User: My target is the bacterial redox-active disulfide protein 2, or possibly one domain of it: MVEAEAAKTIAGVKVLGSGCAKCHALEDATRAALAELHMETTIDHVTDFSQIATYGVMTTPALVVDDKVVSYGKVLKKDEAKALIQKVRG

The starting binder is a nanobody: QLQLVESGGGLVQAGGSLRLSCTASGSYDALGWFRQGPGKEREFVASIETRDGDTYYADSVKGRFTISRDNAKNTLYLQMNSLKSEDTAVYYCAAETPDYDGRIKMHWGKGTRVTVSS

Computed backbone of the complex, before any changes:
């Protein structure tokens, strides 16, 4: 089956940001949220701002779920990330 | 009122400098510069967060370009030093608006042309 995910990165979760403490905090909260949802917990951390900007984001950290930017410019708590992931996938 | 107006583009010899300006009215989470070279897609150059003043640069311009903002004048600057022919492009000012539902809204200026000759 060849779908849009073959033309894009595999449907998944990404954290966008320079790798600072805020980015890692978002990643940790998001991983915990994915675990609670019994979902794959692999997160791709994108640090290259040229790549980050292709998502239309200039304010980091940002969270991407299945190629949709669901949050930017803030560090989500676990339950906030959980709700946003469910909104996209659920 | 929600307009981005660039200025400062022009023709410059390699090794030279230019300073781009962008008047950005309104409230934005971040401001930045993008560019589109001949036959290329628009690419990120630099950005600045309005709250903390954190700055970010594409690797290709790091160390040569400096983004800055004068909040009192709502003006974004890009100081471009040590210019190369590869920097030839239309430079666009961009603004990311606040969006409480997680959607991103990007506003774009009309662009200012920078041509770097050898």
């Amino acid at each position: 089956m060849v779908e849009a995910e073959a033309a894009k990165t595999i449907a998944g979760v990404k954290v966008l940001g320079s790798g600072c403490a805020k980015c890692h905090a978002l990643e940790d909260a998001t991983r915990a949220a994915l675990a609670e949802l019994h979902m794959e917990t692999t997160i791709d951390h994108v640090t290259d701002f040229s790549q980050i900007a292709t998502y239309g984001v200039m304010t980091t950290p940002a969270l991407v779920v299945d190629d949709k930017v669901v949050s930017y410019g803030k560090v989500l708590k676990k339950d906030e990330a959980k709700a946003l992931i469910q909104k996209v996938r659920g | 009122q929600l307009q981005l107006v660039e200025s400062g583009g022009g023709l410059v010899q390699a090794g030279g400098s230019l300073r781009l300006s962008c008047t950005a009215s309104g409230s934005y989470d971040a401001l930045g510069w993008f560019r589109q070279g001949p036959g290329k897609e628009r690419e990120f150059v630099a950005s600045i967060e309005t709250r903390d003043g954190d700055t970010y640069y594409a690797d290709s311009v790091k160390g040569r370009f400096t983004i800055s903002r004068d909040n009192a004048k709502n003006t974004l600057y890009l100081q471009m030093n040590s210019l190369k022919s590869e920097d030839t492009a239309v430079y666009y000012c961009a603004a990311e608006t606040p969006d409480y539902d997680g959607r991103i809204k990007m506003h774009w200026g009309k662009g200012t042309r920078v041509t770097v000759s050898s």

How does it sit on the target?

Expert: No experiments stand behind these structures or outcomes; all are predictions. Numbering is sequential along each chain, not an antibody scheme.

Binder Ala30, Phe34, Ser47, Glu96 and Met106 gather around Met58 in a target loop, and Glu96 also hydrogen-bonds to that loop. Binder Phe44 rests on the target's helical Phe49, Ser50 and Ala53, while binder Ile104 reaches the target's strand residues Val69 and Tyr72. Each step makes replacements in the template, meaning the best binder so far, and is compared with it.

User: Binder Ala30 lies against target Met58. Does Ala30Val improve recognition of the target?

Expert: No, predicted recognition worsens, and the template stays. The variant has no reliable pose, so it is only an inference that branched valine crowds the loop.

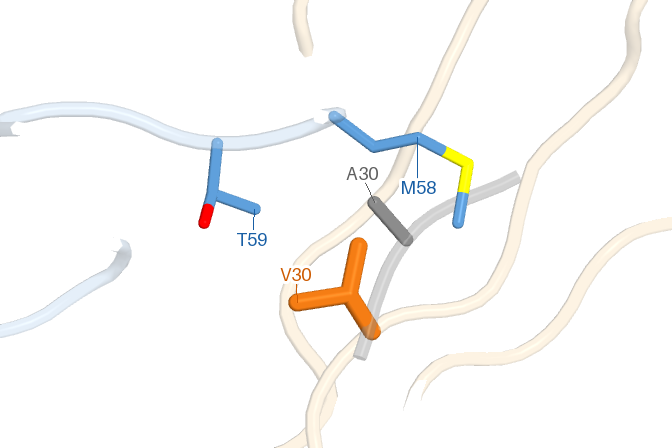
Ala30Val near target Met58 and Thr59, with the old side chain gray, the new one orange and target residues blue. Throughout, dashed lines are the polar contacts of just the one model drawn; the description keeps to bonds found in a majority of the models.

User: Binder Glu96 touches target Val57, Met58 and Tyr72 and hydrogen-bonds to the loop, while binder Met106 touches target Gly56 and Met58. Does Glu96Phe with Met106Asp enhance affinity?

Expert: No, predicted affinity is greatly diminished, and the binder cannot be placed with confidence. Phenylalanine cannot make glutamate's hydrogen bonds, and aspartate brings charge to a nonpolar contact. Either could be responsible.

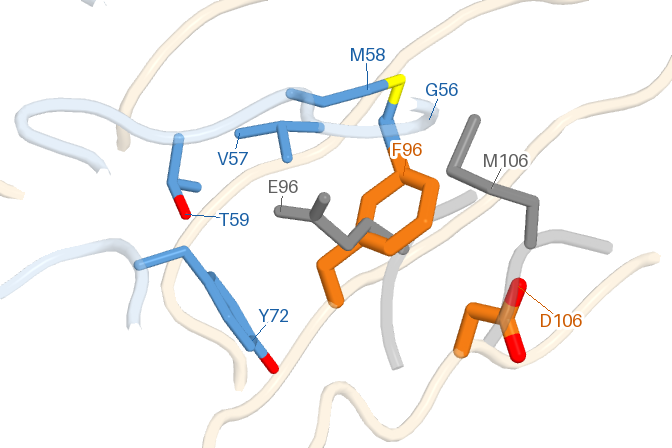
Glu96Phe and Met106Asp with target Gly56, Val57, Met58, Thr59 and Tyr72.

User: Could Ala30Ser, at that alanine beside target Met58, weaken the interaction?

Expert: Unlikely; it is predicted to strengthen it greatly, and this variant becomes the template. Ser30 keeps the packing and adds hydrogen bonds to the target's Met58 backbone and to Thr59. A small hydroxyl probably suits the loop's polar groups, outweighing a contact lost between binder Ile104 and target Val57.

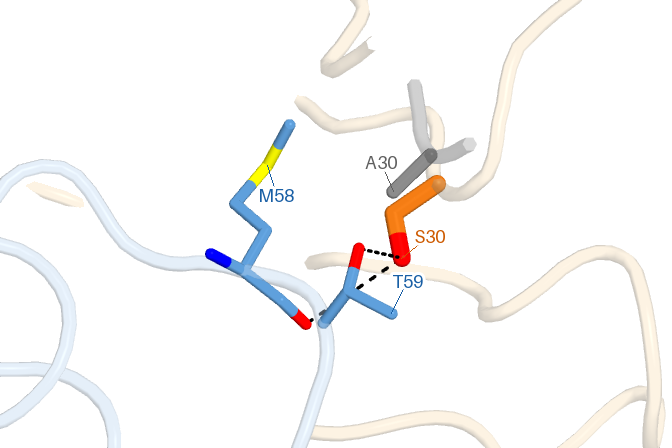
Ala30Ser with target Met58 and Thr59.

User: Binder Arg51 sits near target Lys22, another positive charge. Would binding be better or worse after Arg51Tyr?

Expert: Far worse, according to the prediction, and no dependable pose emerges. Removing a repulsion might seem helpful, so the contacts do not explain this result.

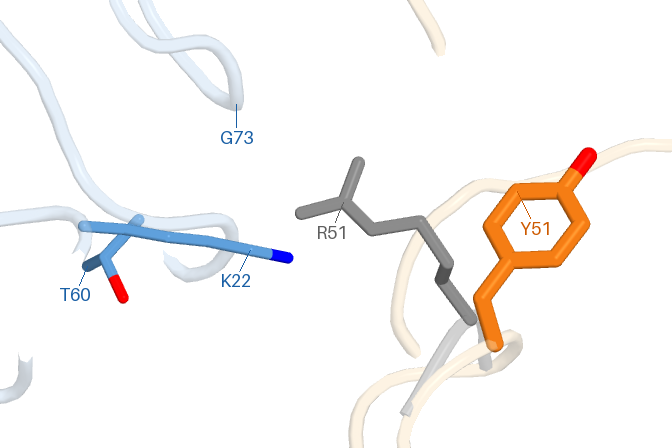
Arg51Tyr laid onto the template's pose, with target Lys22, Thr60 and Gly73.

User: Binder Ile104 now touches target Val69 and Tyr72. Should Ile104Glu be considered a downgrade?

Expert: Yes, a predicted downgrade. Glu104 makes no lasting contact with the target, probably because a carboxylate prefers water to this nonpolar patch.

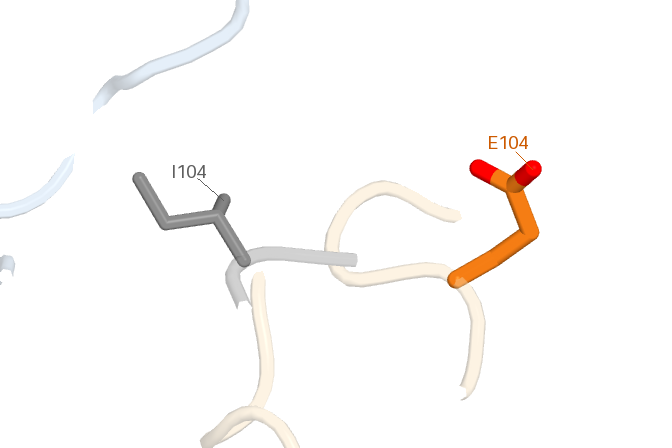
Ile104Glu, with the old binder laid onto the new pose and no target residue close enough to draw.

User: Binder Leu31 grazes target Met58, and binder Tyr56 lies against target Ser18 and Phe49. Does Leu31Asn with Tyr56Val improve recognition?

Expert: No, computed recognition worsens sharply, leaving the pose uncertain. Valine may be too short to stand in for the ring, or asparagine may unsettle the binder's own packing. This step cannot separate the two.

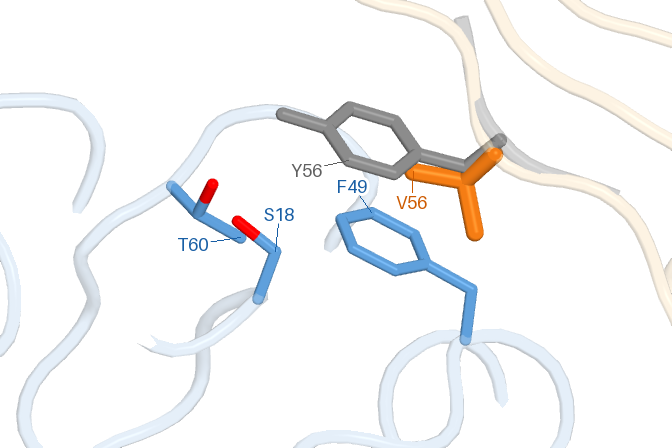
Tyr56Val laid onto the template's pose, with target Ser18, Phe49 and Thr60.

User: Binder Glu96 hydrogen-bonds to the backbone of target Met58 and Thr59, and to the Thr59 side chain. Does Glu96Leu alone enhance affinity?

Expert: No, expected affinity falls steeply, and there is no trustworthy pose. Leucine is similar in size but cannot accept hydrogen bonds, which suggests that those bonds matter.

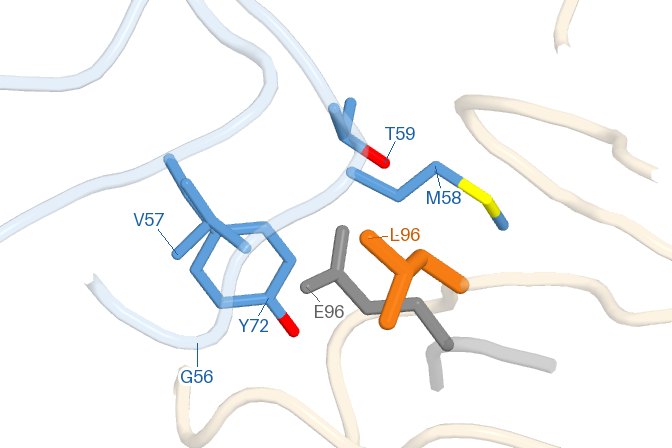
Glu96Leu with target Gly56 through Thr59 and Tyr72.

User: Could Ile104Pro weaken the interaction, given the isoleucine's contacts with target Val69 and Tyr72?

Expert: Unlikely; the modelled interaction strengthens, and Pro104 joins Ser30 in the template. Proline keeps both contacts and adds target Val57. Elsewhere, binder Asp29 gains packing against target Tyr72 and binder Glu49 against target Thr59, though Ser30 loses its bond to the target backbone. The compact nonpolar ring may fit the patch while stiffening the binder's loop.

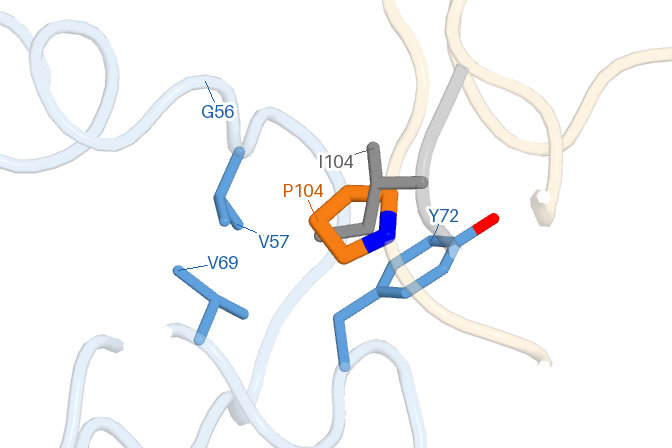
Ile104Pro with target Gly56, Val57, Val69 and Tyr72.

User: The backbone of binder Thr97 hydrogen-bonds to target Tyr72, which binder Gly102 only brushes. Is binding better or worse after Thr97Met with Gly102Val?

Expert: Much worse, as predicted here. The backbone bond survives and Val102 skims target Val70 and Ser71, but binder Pro98 no longer rests on target Tyr72. One or both larger side chains may reshape the binder's loop.

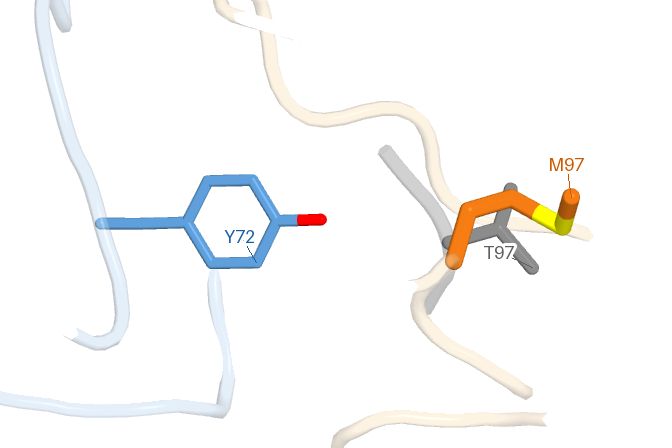
Thr97Met with target Tyr72.

User: Binder Glu96 still bonds to the target loop in this template. Would Glu96Val count as a downgrade?

Expert: Yes, a large predicted downgrade, with no convincing placement of the binder. Like leucine, valine lacks the carboxylate that probably anchors the binder to that loop.

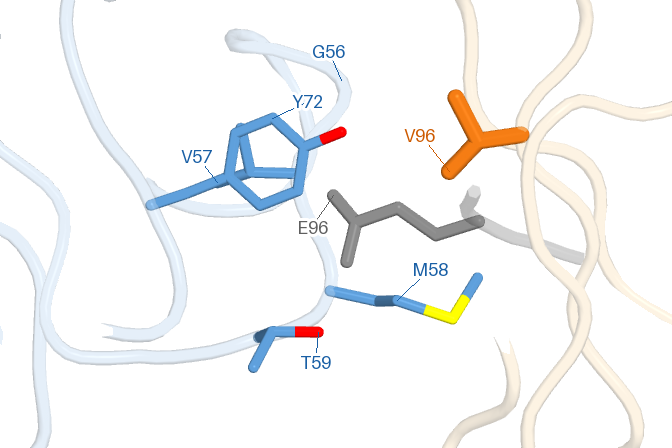
Glu96Val with target Gly56 through Thr59 and Tyr72.

User: Does Leu31Met improve recognition, where the leucine only just reaches target Met58?

Expert: No; predicted recognition is about the same, so the template keeps Leu31. Methionine makes an equally marginal contact, which may explain the tie. Binder Ser30 regains its bond to the backbone of target Met58 without evident benefit.

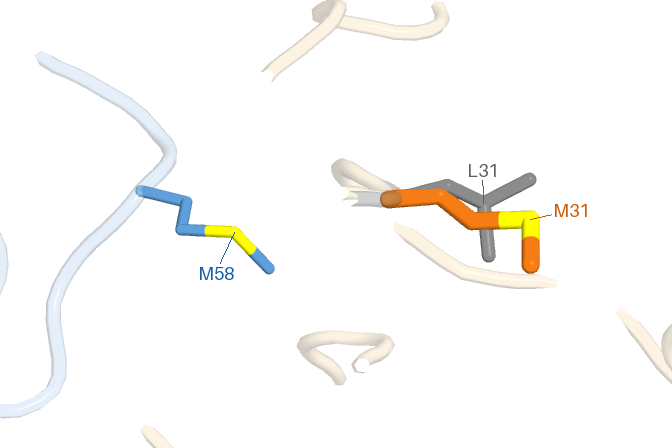
Leu31Met with target Met58.

User: Binder Ser30 touches target Met58 and bonds to Thr59. Binder Glu49 touches target Thr59 and bonds to the Thr60 backbone. Does Ser30Ala with Glu49Asp enhance affinity?

Expert: No, computed affinity is diminished. Ala30 still touches target Met58 and the shorter Asp49 hardly reaches Thr59, with both hydrogen bonds gone. Binder Asp29 also loses target Thr59 and Tyr72, although binder Arg51 gains target Thr59 and Gly73. The lost bonds probably outweigh those gains, but each replacement's share is unclear.

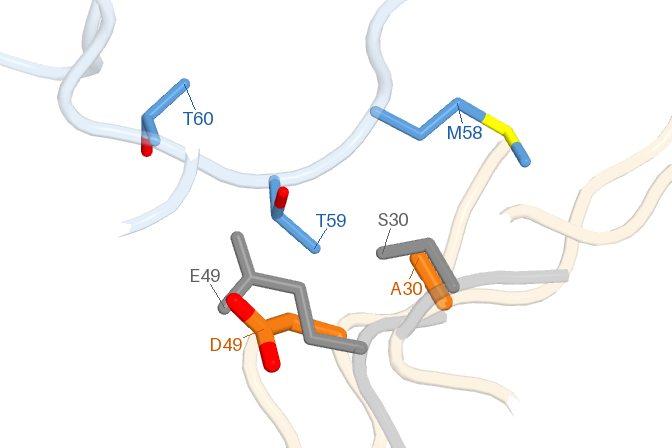
Ser30Ala and Glu49Asp with target Met58, Thr59 and Thr60.

User: Could Glu49Tyr, at that same contact with target Thr59 and Thr60, weaken the interaction?

Expert: Yes, it is expected to weaken it. Tyr49 still leans on target Thr59 but makes no bond to the Thr60 backbone. Glutamate seems to supply both the reach and the acceptor for that bond.

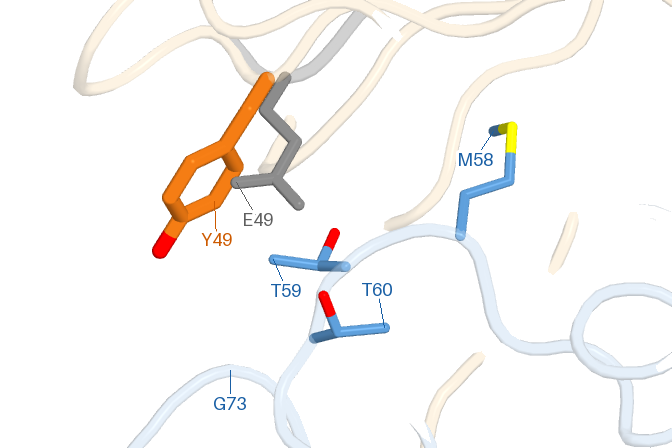
Glu49Tyr with target Met58, Thr59, Thr60 and Gly73.

User: Binder Asp29 touches target Thr59 and Tyr72, hydrogen-bonding to the latter, and binder Tyr56 meets target Phe49. Would binding be better or worse after Asp29Val with Tyr56Ile?

Expert: Far worse, by prediction. Val29 retains only the packing against target Tyr72, while Ile56 still meets target Phe49. Binder Phe44 loses target Ser50, binder Pro98 loses target Tyr72, and binder Glu49 loses its bond to target Thr60. Such scattered losses suggest a shift in seating, which either replacement could cause.

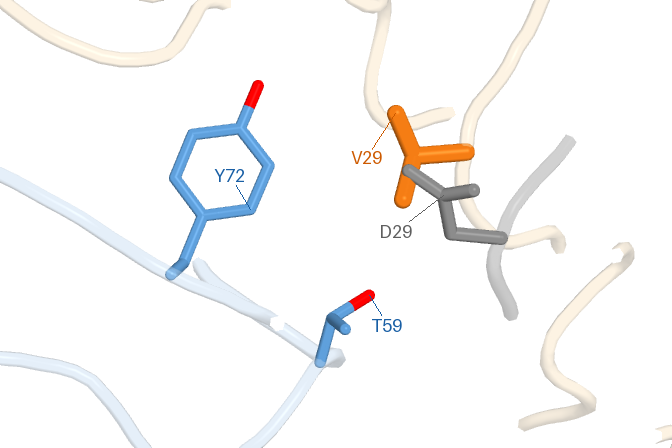
Asp29Val with target Thr59 and Tyr72.

User: With binder Arg51 near target Lys22 and binder Glu96 bonded to the target loop, is Arg51Tyr plus Glu96Tyr a downgrade?

Expert: Yes, a severe one in the predictions, and the pose is unresolved. Arg51Tyr already fares poorly alone, and tyrosine at 96 removes the carboxylate, so both may contribute.

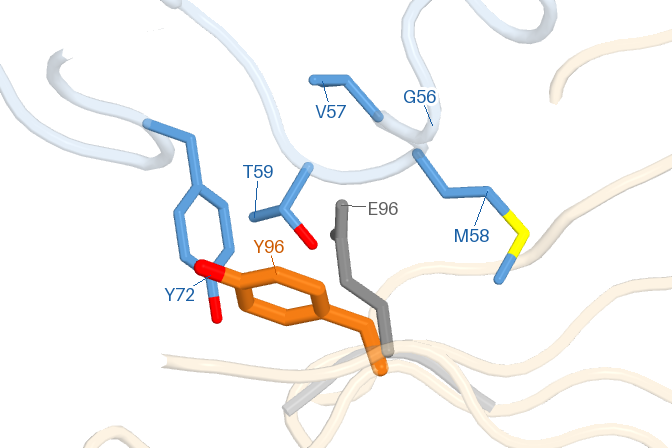
Glu96Tyr laid onto the template's pose, with target Gly56 through Thr59 and Tyr72.

User: Binder Arg103 lies near the like charge of target Lys87. Does Arg103Tyr improve recognition when paired with Glu96Leu at the loop contact?

Expert: No, modelled recognition worsens greatly. Tyr103 meets target Val70, binder Tyr56 gains a bond to target Thr60, and Leu96 still touches target Val57, Met58 and Tyr72. However, the glutamate's hydrogen bonds vanish and binder Pro98 leaves target Tyr72, losses that the new contacts apparently cannot repay.

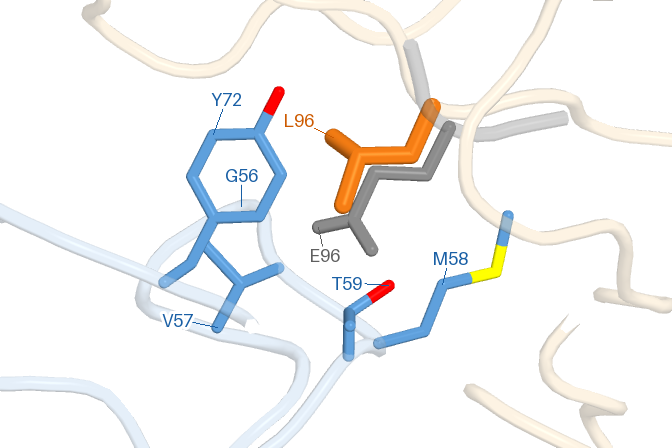
Glu96Leu in the paired variant, with target Gly56 through Thr59 and Tyr72.

User: Does Glu96Leu enhance affinity over this Pro104 template if the loop-bonding glutamate is the only residue replaced?

Expert: No, predicted affinity is again greatly diminished. Leucine preserves the packing against target Val57, Met58 and Tyr72 but none of the hydrogen bonds. Binder Asp29 also loses target Thr59, and binder Pro98 loses target Tyr72. Filling the space seems insufficient without a partner for the loop's polar groups.

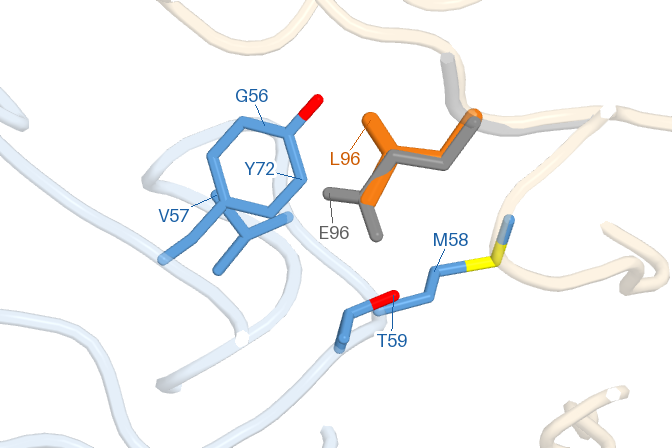
Glu96Leu alone, with target Gly56 through Thr59 and Tyr72.

User: Could Arg103Trp, replacing the positive charge near target Lys87, weaken the interaction?

Expert: Yes, it is predicted to weaken it greatly. Trp103 settles against target Lys68 and Val69, while binder Pro98 comes off target Tyr72. The bulky ring may draw the binder's loop out of position, so an added contact need not be a net gain.

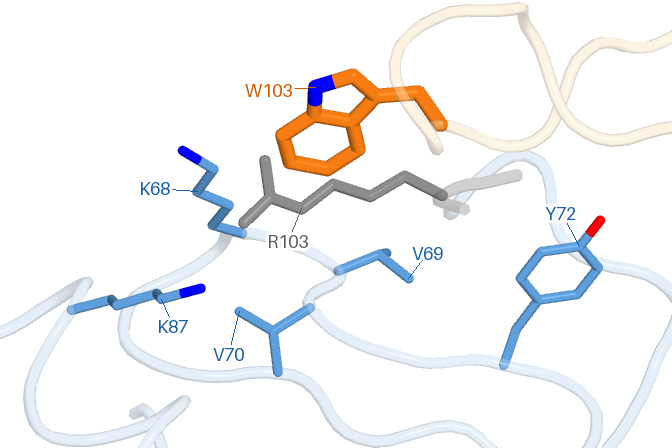
Arg103Trp with target Lys68, Val69, Val70, Tyr72 and Lys87.

User: Neither Tyr28 nor Asp101 of the binder touches the target consistently. Would binding be better or worse after Tyr28Ser with Asp101Tyr?

Expert: Better, the prediction says, and both enter the template. Neither new residue holds a contact with the target, so the contacts do not explain the gain, and neither replacement can be credited alone.

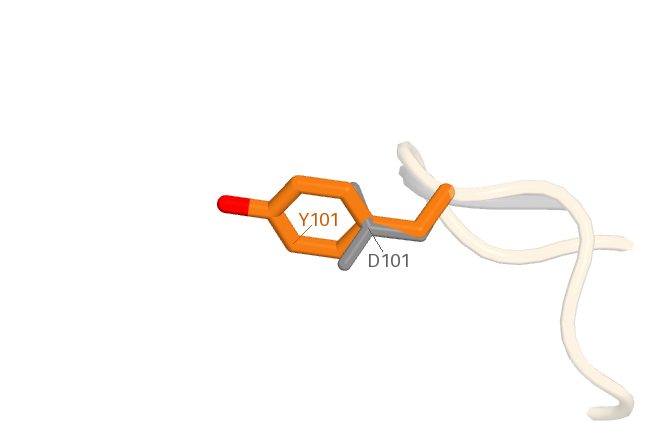
Asp101Tyr, with no target residue close enough to draw.

User: Which design ranks highest overall?

Expert: The one carrying Tyr28Ser, Ala30Ser, Asp101Tyr and Ile104Pro. It has a confidently modelled interface and is predicted to bind far better than the start. Its sequence is: QLQLVESGGGLVQAGGSLRLSCTASGSSDSLGWFRQGPGKEREFVASIETRDGDTYYADSVKGRFTISRDNAKNTLYLQMNSLKSEDTAVYYCAAETPDYYGRPKMHWGKGTRVTVSS

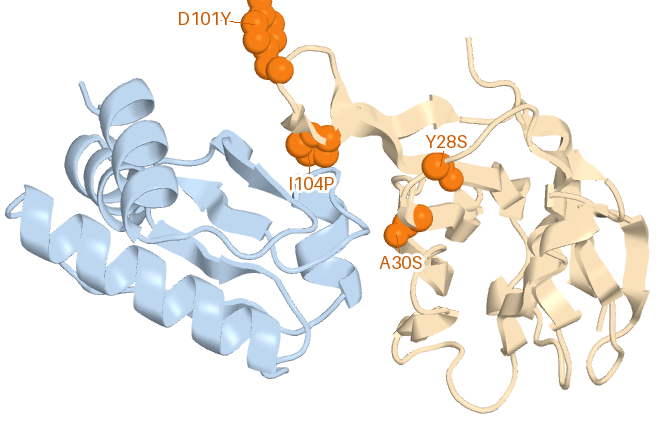
The whole final complex, with the target pale blue, the binder pale orange and side chains that differ from the start as orange spheres.

User: What does this target want from a binder?

Expert: The predictions favor hydrogen-bond partners for the target loop from Met58 to Thr60. On the binder, that means glutamate at 96, a small hydroxyl at 30 and glutamate's full reach at 49. Nonpolar packing surrounds these bonds, with binder Phe34 and Met106 on target Met58, and the rings of binder Phe44 and Tyr56 on target Phe49.

At the target's Val69 and Tyr72 patch, they favor a compact nonpolar residue at binder 104, with proline ahead of isoleucine. Binder Asp29, Pro98 and the Thr97 backbone also hold target Tyr72, and several poorly ranked variants lose the Pro98 contact.

They disfavor nonpolar side chains at binder 96, valine at 30, tyrosine at 49 and negative charge at 104. They also argue against trading binder Arg51 or Arg103 for an aromatic ring, even though each sits near a target lysine.